Q: A lone arginine stands out in an otherwise mostly nonpolar site on this SRPBCC domain-containing protein from Halobacteria. The target sequence is: MPSVQASVEIAAPPSAVWAVLVGFETYREWNPLIRRVDGRPEPGHRLRVVIAQRGLPPTLIAPEVTRVVPERELSWRSAAPIPGAFDASHSFLLEPVDGGSRTRFTQTETFGGVAGALVSVALCGRVREGFVSMNGALRDRVEARERRRRE

The starting minibinder, 86 residues long, is: MLIEKVIELLKKVISQFPLDKEFKKELKELVEEYENGGSEKDFYRKLRKIAEKYISSPHGQADFGFKFIFMVFRELGKQMEEEEEE

Predicted complex (target, then binder):
Amino acid sequence: MPSVQASVEIAAPPSAVWAVLVGFETYREWNPLIRRVDGRPEPGHRLRVVIAQRGLPPTLIAPEVTRVVPERELSWRSAAPIPGAFDASHSFLLEPVDGGSRTRFTQTETFGGVAGALVSVALCGRVREGFVSMNGALRDRVEARERRRRE
Amino acid sequence: MLIEKVIELLKKVISQFPLDKEFKKELKELVEEYENGGSEKDFYRKLRKIAEKYISSPHGQADFGFKFIFMVFRELGKQMEEEEEE
């Protein structure tokens, strides 16, 4: 029910955006929100992800990959180990636009459990700020790579 | 009501999170004080303080889900104090 979403349009095809998104080894170079990702982007596998959230030290999570559609979607899910208390589903979505020459990149987080309604009151702005920051950094990196390719 | 949802979440936290005895005691006392007629103002002020202590402690560092819930508690407490000061 409660969700947080931010989008950016990137002047590059989905294939170029995807290559940076799943190139986990380079995240420390560009990604202000997700500092590190270890693991394979395959449904059912757990990743090790380091998040830099404003106001907290870096935090390690172990989300489970729930869906991978090349050049279209990478999704994962984290939950507190207490049933019904809190879970979060995160999606990275790539939508081809302008005939596939550009991409609309969207991050969505959906919160479940008892805490879901409380998140919109307490934290959705901070979460959205992190998405906006990452989205801009991804756009900048992808577009710089695209300009070099065309030169 | 908002506070009823907060109490429901706190009860899950108390019964199921791996909290040390001090945090568990503080949270139980917070809920009991409110349920015995304490004010919402005192409840949210105390909730904020407990959450700040948890977030800064090494016990809460390893799991985003646990830390995230206490971040929710901290931000709720901050917002209720700010509304009263206006």

How do they meet?

A: Binder helices 1 and 5 lie against target loops and the helical stretch carrying that arginine, Arg126. Every structure and outcome here is a computed view of the interface, not a laboratory measurement. Each design builds on the running best and replaces it only if predicted affinity rises.

Q: What do L2E, K12E and F64A do?

A: Binder Leu2 grazes target Leu118 and Val121, Lys12 meets target Ala85 and Val114, and Phe64 covers target Thr59 and Ile61. Predicted affinity falls. No reliable pose emerges, but adding acids beside nonpolar surface while removing a ring is plausibly costly.

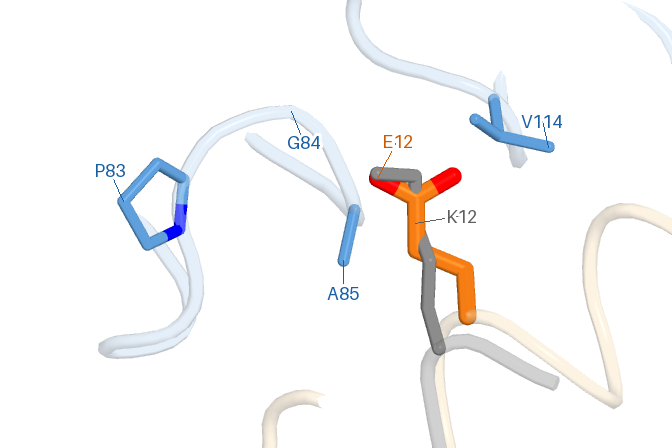
K12E is overlaid on the earlier pose near target Ala85 and Val114, with the old side chain gray, the new orange and the target blue. Each close-up shows one of several predicted models, with close polar atoms joined by dashes; the text goes by what most predictions agree on, which may be fewer bonds.

Q: What about G65V with M71F?

A: Binder Gly65 brushes target Ala80, and Met71 rests on target Leu56. The pair is predicted to be neutral. Val65 packs against target Ala80 and Phe71 adds target Pro57, so extra contact alone guarantees nothing.

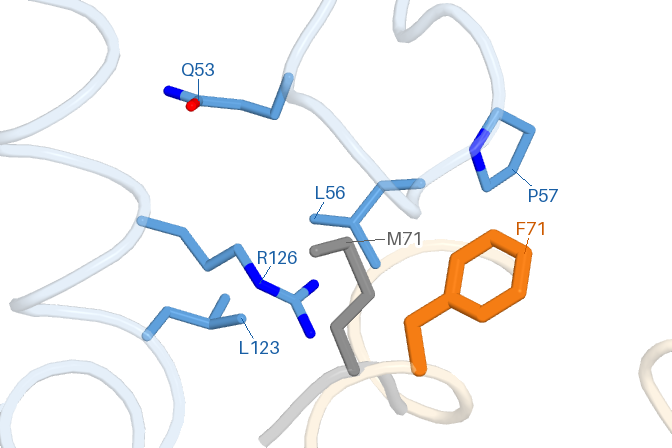
M71F is shown with target Leu56 and Pro57.

Q: And K12M with A62K?

A: Binder Lys12 lies against target Ala85 and Val114, while Ala62 has no stable partner. Predicted affinity rises, making this the running best. Met12 keeps the same neighbors and Lys62 gains none. Methionine may suit this nonpolar patch by offering similar reach without charge, though neither substitution is tested alone.

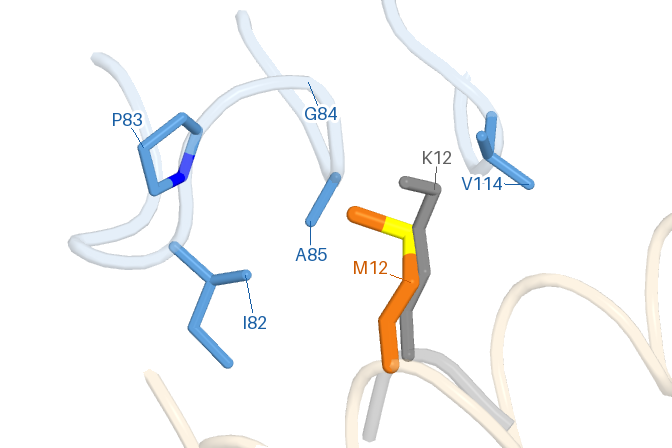
K12M appears beside target Ala85 and Val114.

Q: How do K5E, M71G and L76F fare?

A: Binder Lys5 touches target Ala117, Met71 target Leu56, and Leu76 target Leu118, Val121 and Ala122. Predicted affinity decreases sharply, with no trustworthy pose. Glycine may cost packing and helix stability, and phenylalanine may crowd the target helix.

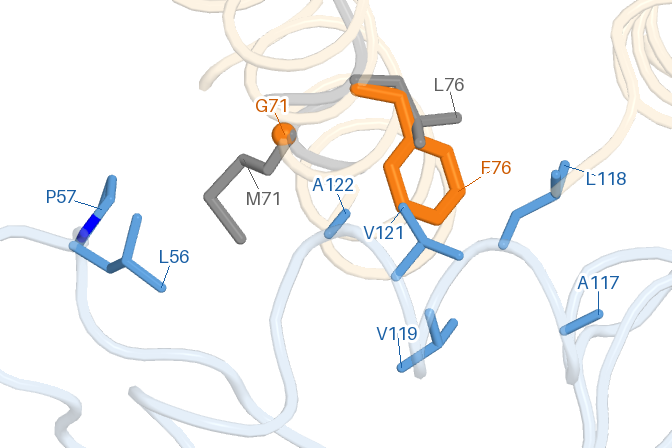
L76F and M71G are overlaid on the earlier pose, with target Leu56, Leu118 and Val121.

Q: What follows from F17L, V72Y and Q79L?

A: Binder Phe17 contacts target Ile82, Val72 sits on target Leu118, and Gln79 hydrogen-bonds to the target backbone at Val121 and Ala122. The predicted effect is strongly negative. The pose is uncertain, so it is only a guess that tyrosine overfills valine's space.

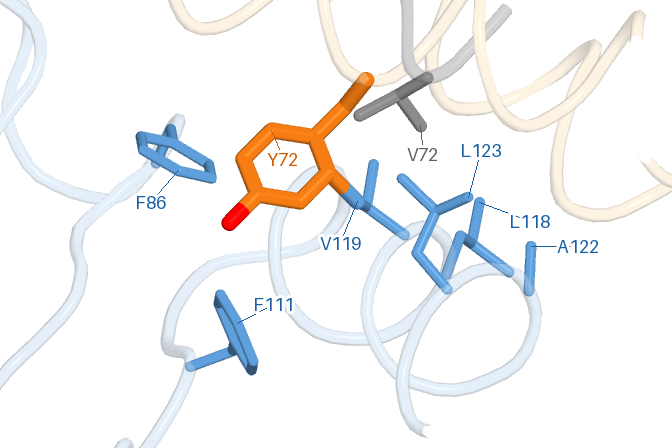
V72Y is drawn among target Phe86, Leu118 and Leu123.

Q: And F17G, I69F and Q79I?

A: Binder Phe17 and Gln79 have those same partners, and Ile69 only skims target Ala80. Predicted affinity increases, and all three carry forward. Phe69 reaches target Ala80, Ile82, Ala85 and Phe86, while Ile79 trades backbone hydrogen bonding for packing against target Val121. Gly17 has no steady contact, and binder Phe64 and Phe66 lose packing. A ring filling the nonpolar loop may outweigh those losses, but its share is not isolated.

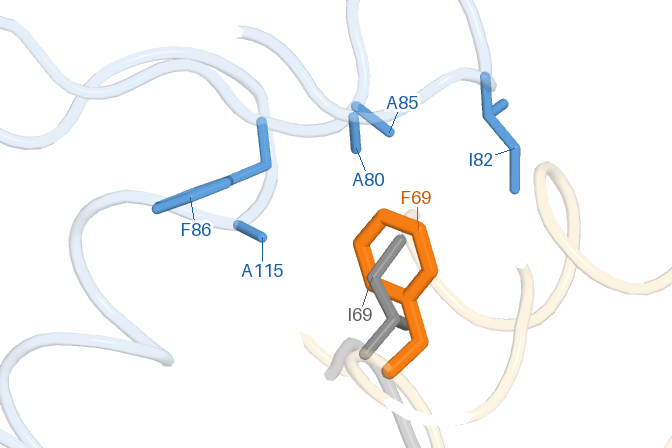
I69F is shown with target Ala80, Ile82, Ala85 and Phe86.

Q: What happens with F69P and E75R?

A: Binder Phe69 occupies that loop, and Glu75 touches target Ala122 and forms a salt bridge with target Arg126. Predicted affinity falls steeply. Pro69 loses the loop and probably distorts helix 5. Arg75 hydrogen-bonds to the backbone of target Ala122, but likely repels Arg126.

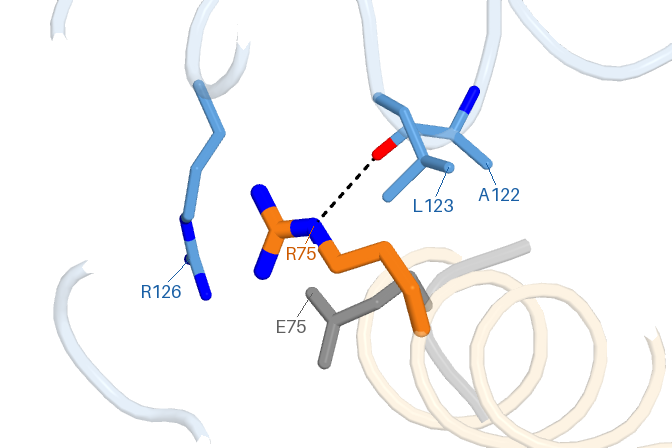
E75R appears with target Ala122, Leu123 and Arg126.

Q: What about V6A, K21E and M71F?

A: Binder Val6 touches target Leu118, Lys21 has no steady partner, and Met71 lies on target Leu56 and Pro57. The design is predicted to be beneficial and becomes the running best. Ala6 and Phe71 keep those partners, while binder Leu2 gains target Ala117 and Val121, Phe64 regains target Thr59, and Leu76 loses some packing. The smaller alanine may let helix 1 settle differently. M71F appeared in a neutral design earlier, so the credit is uncertain.

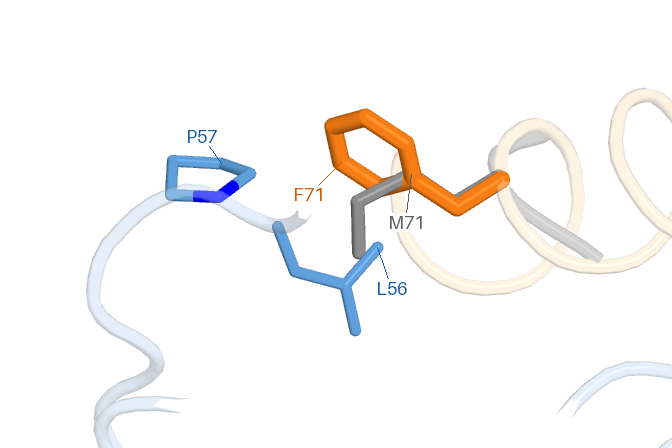
M71F is drawn beside target Leu56 and Pro57.

Q: And N36G with H59E?

A: Neither binder residue, in helices 2 and 4 respectively, steadily touches the target. Predicted affinity is essentially unchanged. The replacements also stay out of contact, which probably explains it.

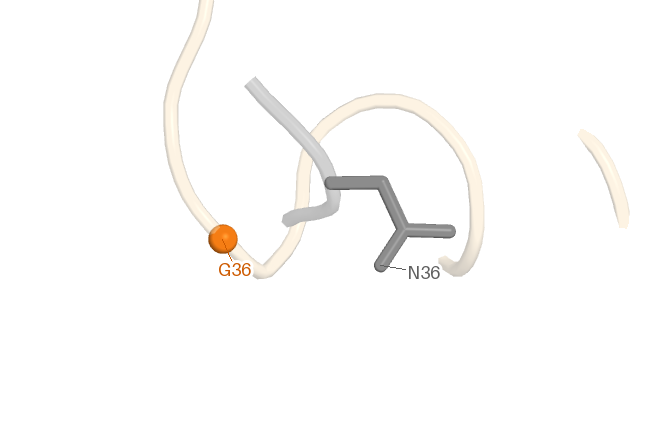
N36G is shown with the old binder laid onto the new pose and no target residue nearby.

Q: What do V13W and F68I do?

A: Binder Val13 grazes target Ile82, while Phe68 nestles among target Phe86, Val119 and Leu123. Predicted affinity decreases. Trp13 still only grazes, and Ile68 loses that cluster, suggesting that a shorter, branched side chain cannot reach it.

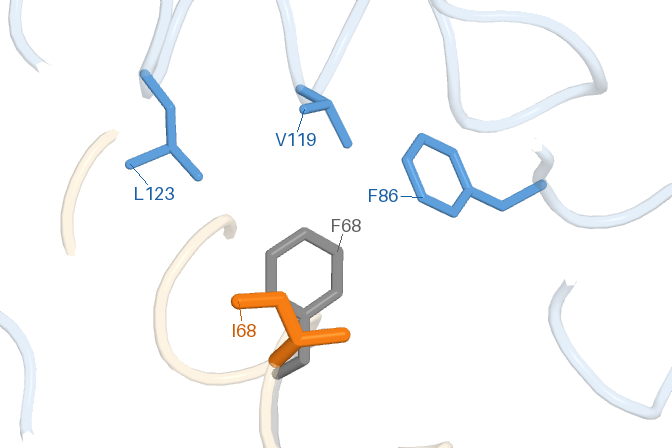
F68I appears with target Phe86, Val119 and Leu123.

Q: How about E4M, K5S and G65V?

A: Of these binder residues, only Lys5 has a steady partner, target Leu118. The combination is predicted to be strongly deleterious. Met4 makes no lasting contact, Ser5 retains its partner, Val65 meets target Pro81, and binder Phe69 loses target Ala80. These modest shifts do not explain so large a drop.

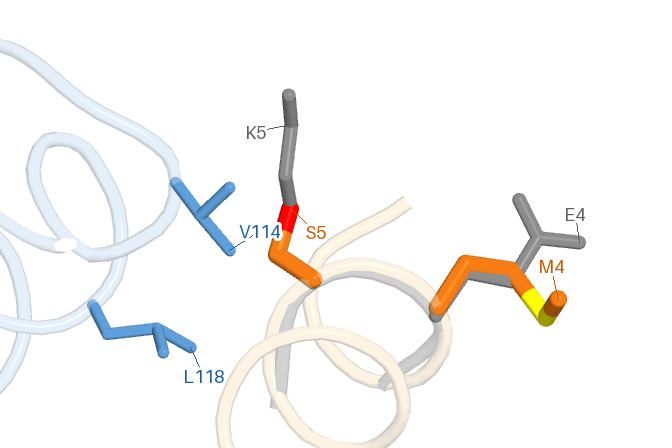
K5S and E4M are shown with target Val114 and Leu118.

Q: And L9W, F64N and F68Y?

A: Binder Leu9 contacts target Ala115 and Leu118, Phe64 covers target Pro57 and Thr59, and Phe68 sits in its cluster. The predicted effect is negative. Trp9 adds target Ala85 and Val114, but Asn64 disengages, and Tyr68 exchanges target Phe86 and Val119 for Leu56. Its hydroxyl may be unwelcome in the nonpolar cluster.

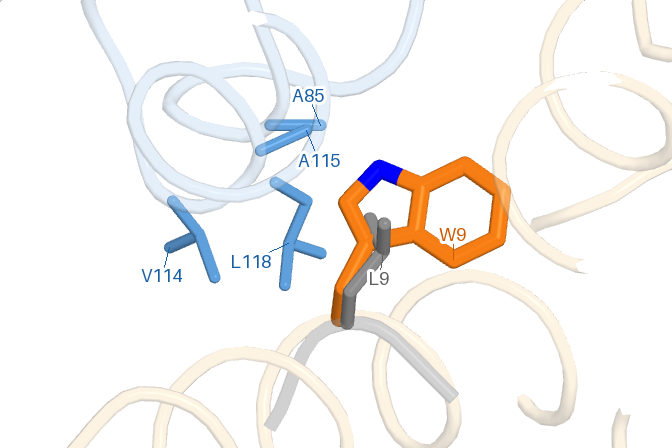
L9W is drawn with target Ala85, Val114, Ala115 and Leu118.

Q: What comes of K5S, S15K and L76V?

A: Binder Lys5 touches target Leu118, Leu76 touches target Val121, and Ser15 has no stable partner. The design is predicted to be neutral. Ser5 keeps its contact, Lys15 gains none, and Val76 shifts to target Leu118, apparently an even nonpolar exchange.

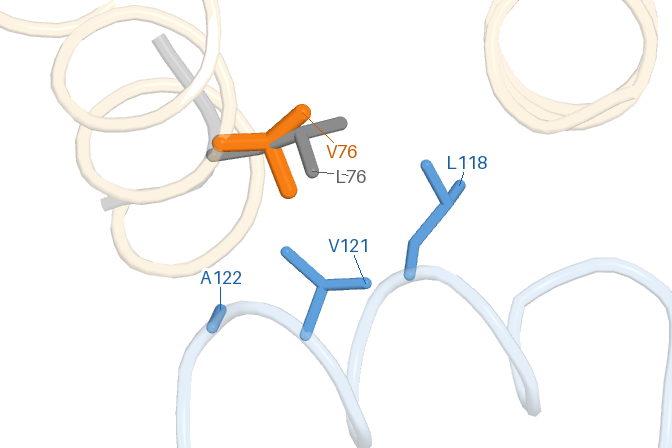
L76V appears near target Leu118, Val121 and Ala122.

Q: And M1S with E8R?

A: Binder Met1 makes no steady contact, and Glu8 leans on target Val114. Predicted affinity holds about level. Ser1 stays free and Arg8 keeps the same neighbor, so the sign of this charge seems unimportant.

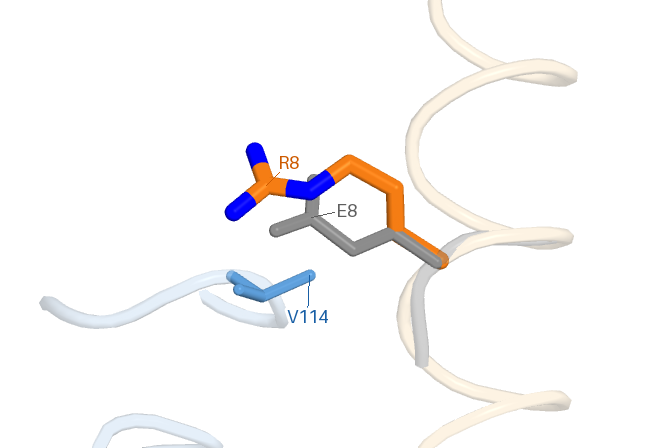
E8R is shown beside target Val114.

Q: What about F68W and F69M?

A: Binder Phe68 contacts target Phe86, Val119 and Leu123, and Phe69 contacts target Ala80, Ala85 and Phe86. Predicted affinity falls. Trp68 swaps target Val119 for Val127, and Met69 retains only target Phe86. Both remain hydrophobic, so shape probably matters too.

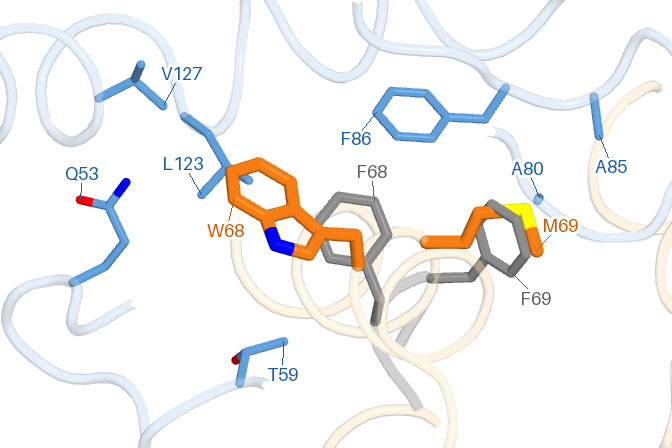
F68W and F69M are drawn with target Ala80, Phe86, Leu123 and Val127.

Q: How do E8V, M12I and I79W fare?

A: Binder Glu8 touches target Val114, Met12 spans target Ile82, Gly84, Ala85 and Val114, and Ile79 meets target Val121 and Ala122. Predicted affinity decreases greatly. Val8 keeps its partner, but Ile12 retains only target Ile82 and Trp79 only target Val121. Losing methionine's flexible reach is one plausible cause.

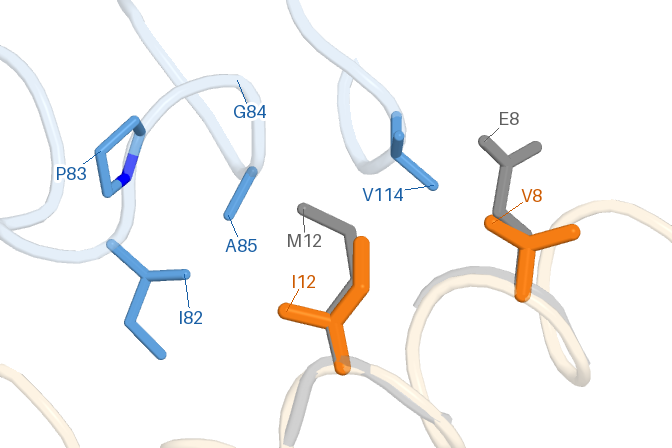
M12I and E8V appear with target Ile82, Ala85 and Val114.

Q: And A6F, E75G and L76M?

A: Binder Ala6 touches target Leu118, Glu75 meets target Ala122 and pairs with Arg126, and Leu76 touches target Val121. The predicted effect is strongly negative. Phe6 keeps its partner and Met76 adds target Ala122, but Gly75 forfeits the salt bridge and may loosen the helix. Bulk at position 6 could also contribute, since binder Leu2 loses target Ala117.

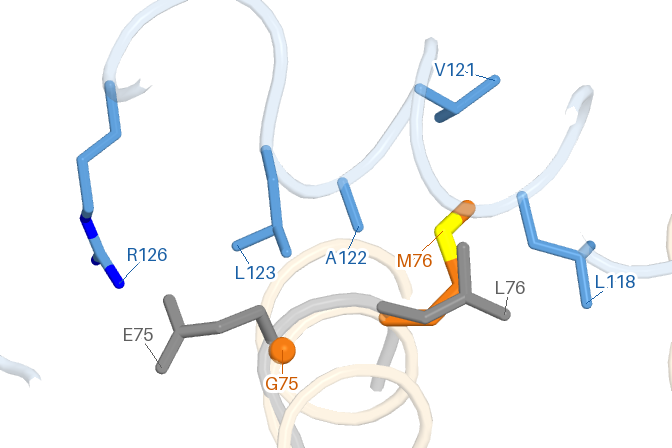
L76M and E75G are shown with target Val121, Ala122 and Arg126.

Q: What do K24A, G60S and G65V do?

A: None of these binder residues has a steady target contact. Predicted affinity stays about the same. Only Val65 gains partners, target Pro81 and Ile82, and that packing apparently adds little.

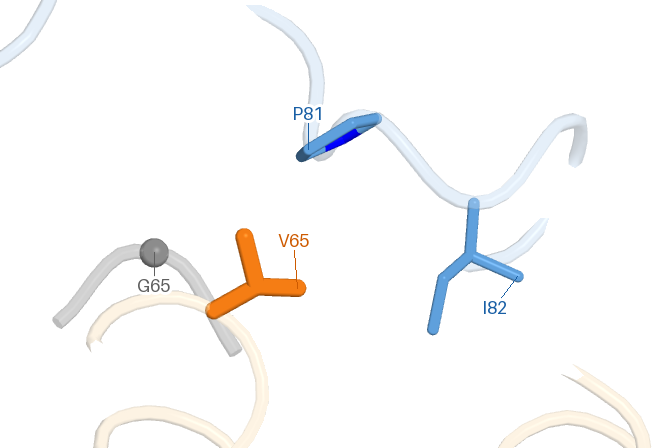
G65V is drawn beside target Pro81 and Ile82.

Q: Which design is best overall?

A: The one carrying V6A, K12M, F17G, K21E, A62K, I69F, M71F and Q79I. Its predicted affinity is far above the start's, and its interface is modelled confidently. Its sequence is: MLIEKAIELLKMVISQGPLDEEFKKELKELVEEYENGGSEKDFYRKLRKIAEKYISSPHGQKDFGFKFFFFVFRELGKIMEEEEEE

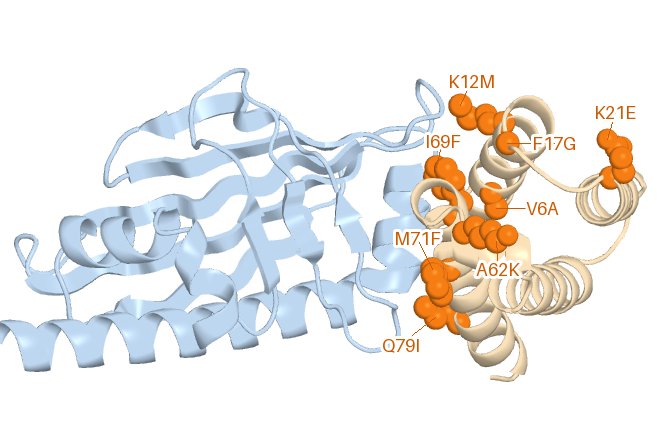
The final complex shows the target in pale blue, the binder in pale orange and the substituted side chains as orange spheres.

Q: What does this target want from a binder?

A: The predictions favor a well-fitted hydrophobic face, although substitutions made in groups leave individual roles inferred. On binder helix 5, they favor phenylalanine at 68 and 69 around target Phe86, with Phe64 and Phe71 along target Leu56, Pro57 and Thr59. Aliphatic side chains at 72, 76 and 79 line the target helix, and Glu75 pairs with target Arg126. On binder helix 1, they favor flexible, uncharged Met12 between target Ile82 and Val114, with Leu2, a small Ala6 and Leu9 around target Leu118.

They disfavor designs that put proline or glycine at helix 5 contacts, remove or reverse the charge at 75, replace the rings at 64, 68 or 69, put an acid or isoleucine at 12, or place large aromatics at 6, 72, 76 or 79.